# Designing a minibinder against ester cyclase

The target is an ester cyclase from a Rhodospirillaceae bacterium.

Target sequence: MSDREQNERLMRDLVDVFWNQQRLDSYDDFFTPDFKIHTGTADYSGKSGMCDGFAGPFFEGFPDLRHEVEFLLIDGDWTALRYHGTGTLTGSYEGLQGSGQKLDYHGTVVLELKDGRIAEAWGHSDLADWVAAHR

Starting binder sequence: SKYRSIKSLLAAIEIFGKKAKSEESKKELVEYLEEAKEEAEKFDDDFEDSEDYKKLKEMIKEYKASFS

Predicted complex (target, then binder):
Amino acid sequence: MSDREQNERLMRDLVDVFWNQQRLDSYDDFFTPDFKIHTGTADYSGKSGMCDGFAGPFFEGFPDLRHEVEFLLIDGDWTALRYHGTGTLTGSYEGLQGSGQKLDYHGTVVLELKDGRIAEAWGHSDLADWVAAHR
Amino acid sequence: SKYRSIKSLLAAIEIFGKKAKSEESKKELVEYLEEAKEEAEKFDDDFEDSEDYKKLKEMIKEYKASFS
Repeated sequence: MSDREQNERLMRDLVDVFWNQQRLDSYDDFFTPDFKIHTGTADYSGKSGMCDGFAGPFFEGFPDLRHEVEFLLIDGDWTALRYHGTGTLTGSYEGLQGSGQKLDYHGTVVLELKDGRIAEAWGHSDLADWVAAHR
Repeated sequence: SKYRSIKSLLAAIEIFGKKAKSEESKKELVEYLEEAKEEAEKFDDDFEDSEDYKKLKEMIKEYKASFS
């Protein structure tokens, strides 16, 4: 299996396992210990930043959150992953109280890999726009 | 839709575009950006006046010009 094929599999497994199965305990399978993500509005670092700061609150707001990969580019240890996410707000999220609001958002994340795991990510999406529209 | 939220695509793709080294990756990125532009134009009558469209058009032009 080529490095490109391995990296594609890693990215699809990232979406399927960490994000769509909401398996925060799979962090070490995908990310380095000193992983960093930059979202344009905040930065998160390490397992605590990613799981407790970024992904966990998202999963608590949207227990049925699902992402579909729309486009995946791979160049060596660099990837760009575009996705379409959907869910239903039934918890609390970013000051919103859940009452069944339907999430439909798109985003793109650029990822740098090191030794078969994600070391750094730069993400942007219209999630903040969705939150603002539902305040 | 697959090409909605062009603003989020532009912000993220600028980073990957600067890192891509292979001619194949560069051409794939341009094809994607052109498809995104065409799709957005199809669905949004006001799109051509938006900052996102202007930036997308500039990004495509600049990136294509960087091919040697």

Every structure and effect on binding described here is computed, not measured.

## Helix 1 against the target's strands

Problem 1. The candidate carries S1N, F16L, S25D and Y32H. Binder S1 hydrogen-bonds to target H106, F16 fills a patch including target L73, W78 and A80, S25 bonds to target I74 and D75, and Y32 meets target F71 and R82. Is it predicted to bind more tightly than its parent sequence, the starting binder?

Solution. No, far less tightly. No reliable pose emerges, so contacts cannot identify the cause.

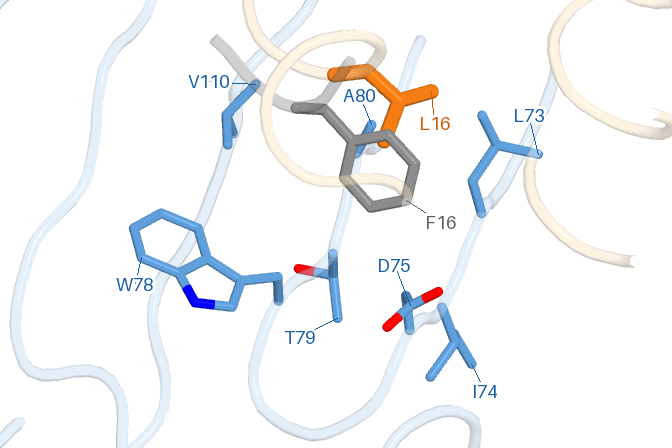
F16L overlaid on the parent's pose, with the old side chain gray, the new orange, and target residues including L73, W78 and A80 blue. These views use one predicted model apiece and draw its polar contacts as dashes; the text follows the consensus of the predictions, so the two can differ.

Problem 2. Binder K19 rests on target W78. K19A: keep or toss?

Solution. Toss; predicted binding worsens. Alanine still touches the tryptophan, but probably covers less of its ring than lysine does.

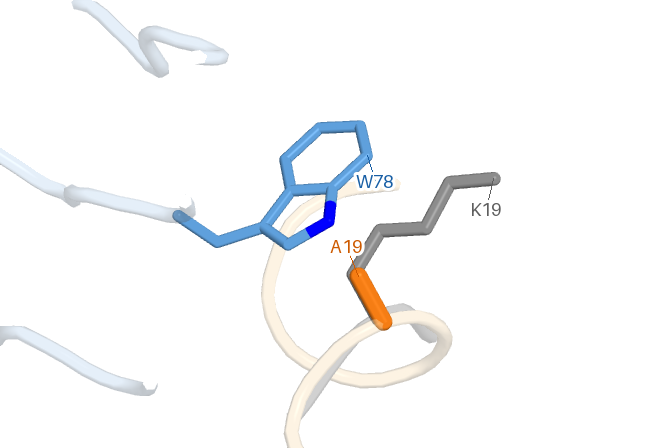
K19A beside target W78.

Problem 3. Binder A12 lies against target T108. Which is expected to bind more tightly, the A12S candidate or the parent sequence?

Solution. Neither; they look about equivalent, and the parent stays. Serine adds hydrogen bonds to target H124 and the T108 backbone, perhaps only repaying the cost of stripping water from its hydroxyl.

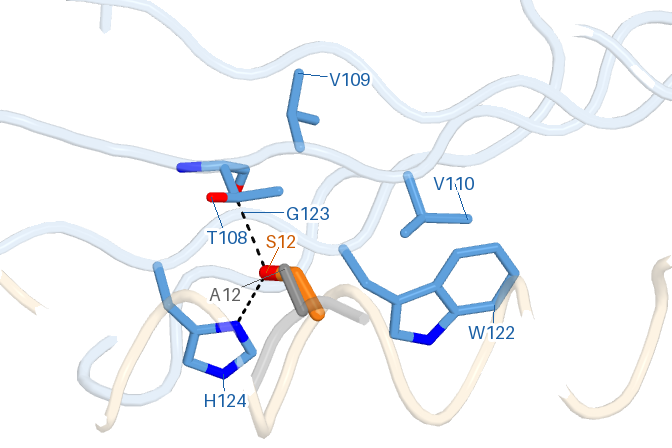
A12S near target T108 and H124.

Problem 4. Binder K19 touches target W78, and loop residue A20 touches target D75. Is predicted binding worse or better with K19W and A20H?

Solution. Much worse. Binder W19 keeps its partner, but H20 only grazes target D75, and binder S22 loses a hydrogen bond to that aspartate. The added bulk may displace the loop.

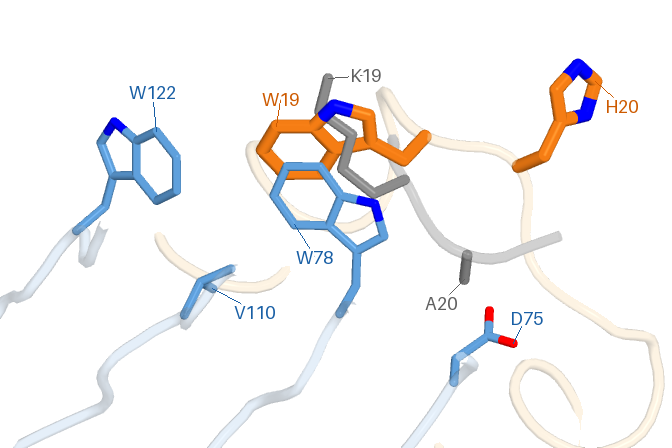
K19W and A20H near target D75 and W78.

Problem 5. Binder S8 sits against target H124 and S125. Should the S8A candidate bind more tightly than the parent sequence?

Solution. No, less tightly, by prediction. Alanine keeps both neighbors, so the contacts leave the loss unexplained, though a hydroxyl may better suit this polar spot.

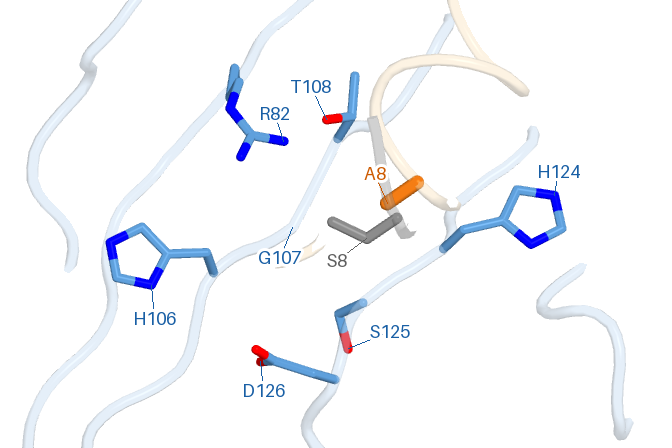
S8A among target R82, T108, H124 and S125.

## Both contact helices and their connecting loop

Problem 6. Binder A11 touches target H124, F16 fills the hydrophobic patch, S25 bonds to target I74 and D75, and Y32 bonds to target R82. A11G, F16L, S25A and Y32I together: keep or toss?

Solution. Toss; modelled binding worsens sharply. Binder G11 scarcely reaches its partner, L16 loses target D75, T79 and V110, and the hydrogen bonds from positions 25 and 32 vanish. Several losses probably add up.

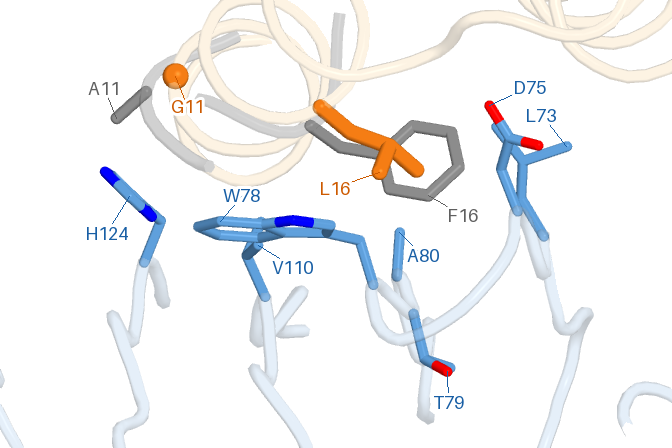
F16L and A11G with target L73, W78, A80 and H124.

Problem 7. Binder R4 forms salt bridges with target D104 and D126, while Y32 meets target F71 and R82. Which should bind more tightly, the candidate with R4G and Y32V or the parent sequence?

Solution. Neither; the predictions are similar, so the parent stays. Glycine gives up the salt bridges, and valine settles against target F71 and L73. Both substitutions may matter little, or their effects may cancel.

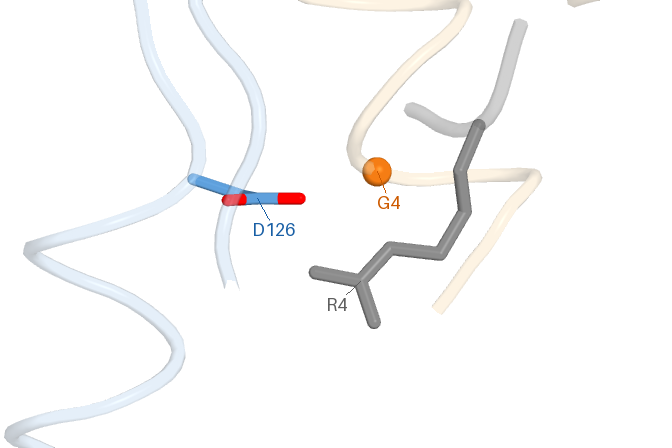
R4G near target D126, with the old binder overlaid on the new pose.

Problem 8. Binder K7 has no steady partner, while A11, K19 and L29 touch target H124, W78 and L73, respectively. Is computed binding worse or better with K7T, A11L, K19H and L29I?

Solution. Better, and this candidate becomes the parent sequence. Binder T7 and L11 both lean on target H124, H19 stays on target W78, and I29 only brushes target L73. Fuller coverage of the target histidine may help, but no substitution can be credited alone.

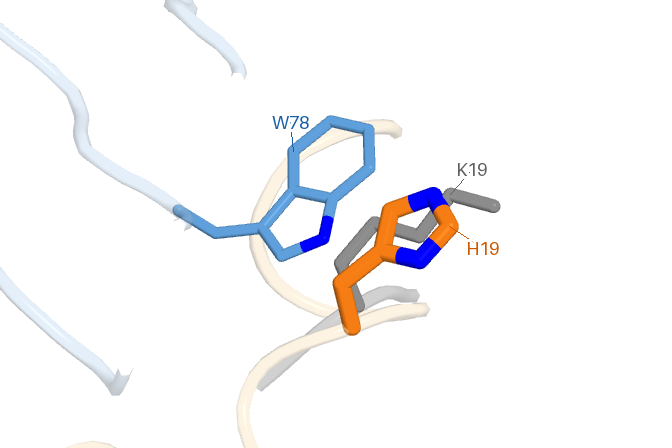
K19H beside target W78.

Problem 9. Binder S1 grazes target D104, F16 occupies the hydrophobic patch, S22 bonds to target D75, and Y32 touches target F71 and L73. Does a candidate with S1D, F16R, S22G and Y32Q have tighter predicted binding than the parent sequence?

Solution. No, far weaker, and it finds no dependable placement. Burying arginine's charge in the patch is one plausible cause.

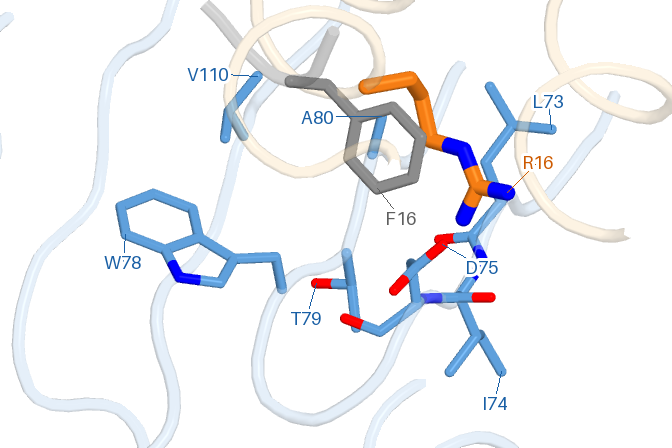
F16R overlaid on the parent's pose, near target L73, W78 and A80.

Problem 10. Binder S5 contacts target R82, H106 and D126, L9 touches target F71 and R82, S25 bonds to target D75, and E28 forms a salt bridge with the target's R4. S5K, L9Y, S25P and E28R: keep or toss?

Solution. Toss; predicted binding falls steeply. Binder Y9 keeps its neighbors, but K5 merely skims target R82, P25 loses the hydrogen bond, and R28 loses the salt bridge. New positive charges near target arginines may compound these losses.

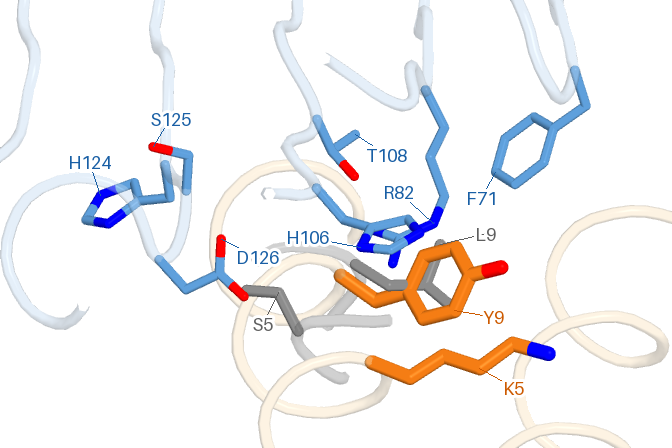
S5K and L9Y near target F71, R82, H106 and D126.

Problem 11. Binder Y32, on helix 2, lies against target F71 and L73. Compare the Y32V candidate with the parent sequence: which is predicted to bind more tightly?

Solution. The Y32V candidate, which becomes the parent. Valine keeps both contacts, suggesting that a compact hydrophobic group fits more comfortably here. R4G may have masked this benefit earlier, although that parent differed.

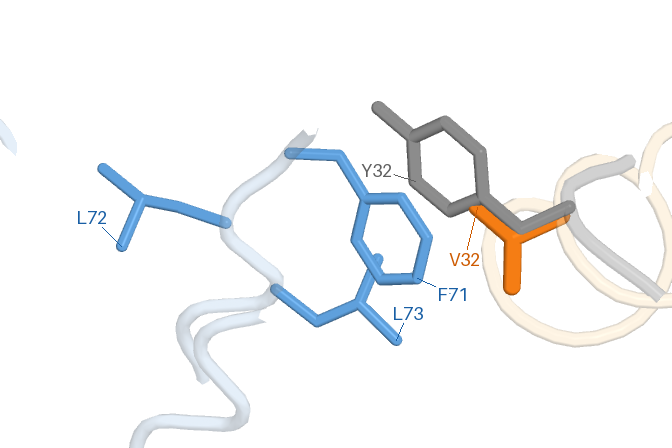
Y32V beside target F71 and L73.

## Around target D75, W78 and H124

Problem 12. Binder K2 grazes target R82 and H106, while binder A20, S22 and S25 surround target D75. Is modelled binding worse or better with K2T, A20Y, S22K and S25H?

Solution. Far worse. Binder T2 brushes target D126. Binder H25 still bonds to target D75, but Y20 hardly reaches it and K22 keeps only the backbone bond. Large side chains probably fit poorly around this aspartate.

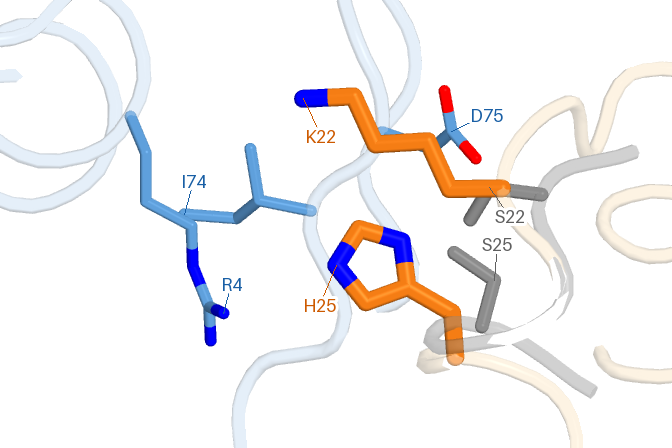
S25H and S22K near target R4, I74 and D75.

Problem 13. Binder L11 touches target H124, and S25 bonds to target D75. Is the candidate with L11E and S25T expected to bind more tightly than the parent sequence?

Solution. No, about as tightly, so the parent remains. Both new residues preserve these contacts, threonine presumably because it retains a hydroxyl.

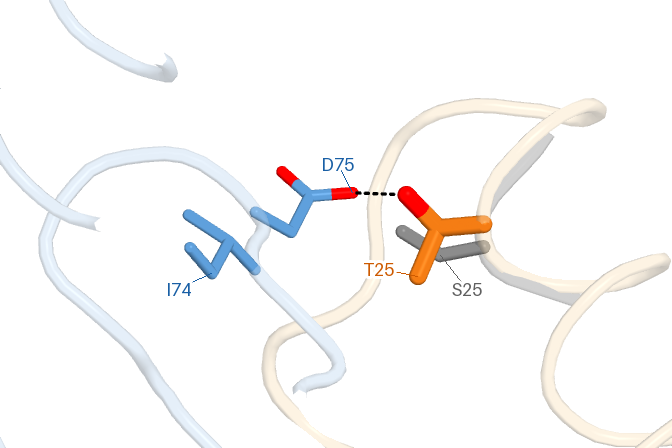
S25T beside target I74 and D75.

Problem 14. Binder L9 touches target R82, and F16 nestles among target L73, I74, D75, W78, T79 and A80. L9F with F16E: keep or toss?

Solution. Toss; computed binding is much worse, with no trustworthy pose. Glutamate likely suits neither the hydrophobic patch nor nearby target D75, though L9F may contribute.

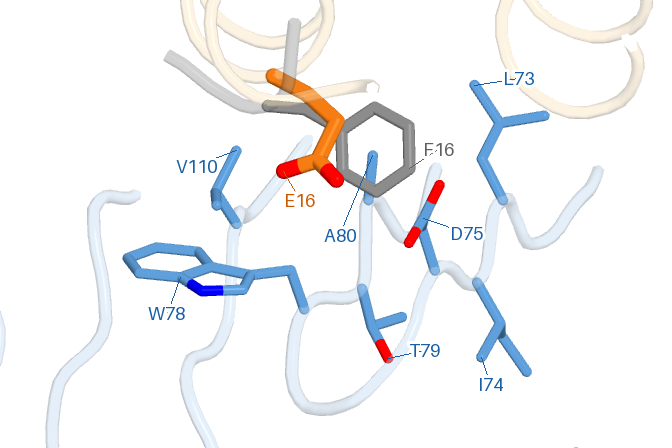
F16E overlaid on the parent's pose, near target L73, D75 and W78.

Problem 15. Binder L11 rests on target H124, while D52, on binder helix 3, has no steady target contact. Which is predicted to bind more tightly, the candidate with L11E and D52E or the parent sequence?

Solution. The candidate, so both substitutions carry forward. Binder E11 stays on the histidine, and E52 still lacks a partner. Binder S1 and R4 gain hydrogen bonds to target D129 and S125, respectively, while binder S8 loses one to target T108. Helix 1 may shift, but the cause is unclear, since L11E brings no gain alongside S25T.

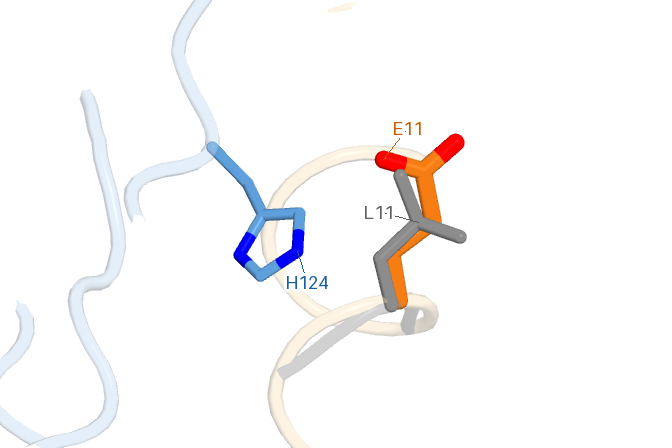
L11E beside target H124.

Problem 16. Binder A12 touches target T108, I13 grazes target L73, and binder A20 and S25 meet target D75. Is predicted binding worse or better with A12S, I13A, A20V and S25T?

Solution. Worse, so the parent stands. Binder S12 bonds to target T108 and H124, A13 has no steady partner, and V20 and T25 keep theirs. The recently gained bonds from binder S1 and R4 disappear, which may outweigh the additions.

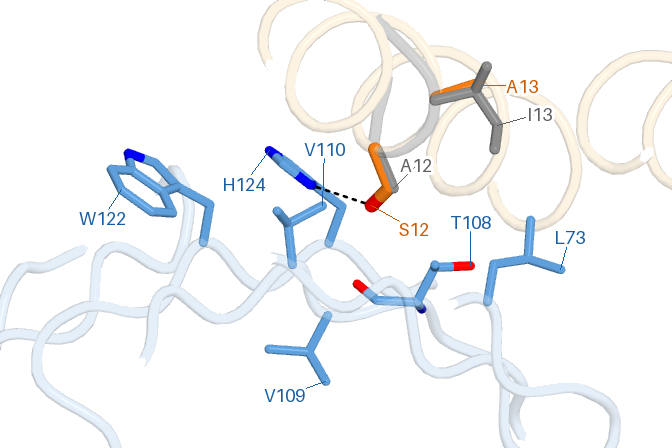
A12S and I13A near target L73, T108 and H124.

## The whole interface

The best design is candidate 15, predicted to bind far better than the start. It carries K7T, A11E, K19H, L29I, Y32V and D52E.

Final sequence: SKYRSITSLLEAIEIFGKHAKSEESKKEIVEVLEEAKEEAEKFDDDFEDSEEYKKLKEMIKEYKASFS

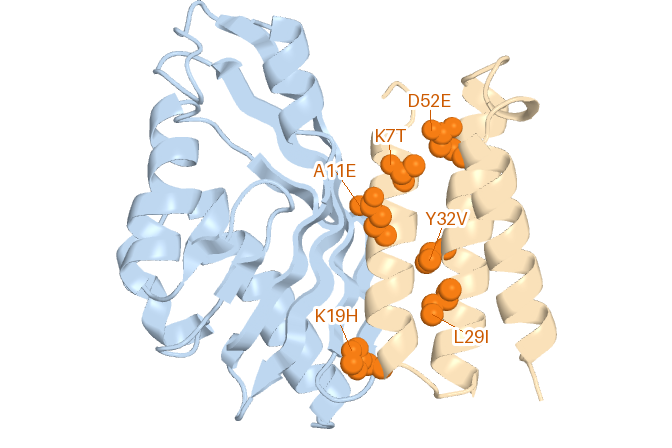
The final complex, with the target pale blue, the binder pale orange, and side chains that differ from the start as orange spheres.

The predictions favor phenylalanine at binder position 16, on the target patch around L73, W78 and A80. Every candidate replacing it fares far worse, although each also carries other substitutions. They also favor compact valine at 32 against target F71 and L73, serine over alanine at 8, and a side chain such as lysine or histidine at 19 to cover target W78. Around target D75, the preferred arrangement is a small residue at binder position 20 with hydroxyls at 22 and 25. Target H124 accepts varied partners at binder position 11, and extra hydrogen bonds from position 12 bring no evident gain. The predictions argue against charge at 16, alanine at 19, bulk around the connecting loop and, more tentatively, positive charges facing the target's arginines.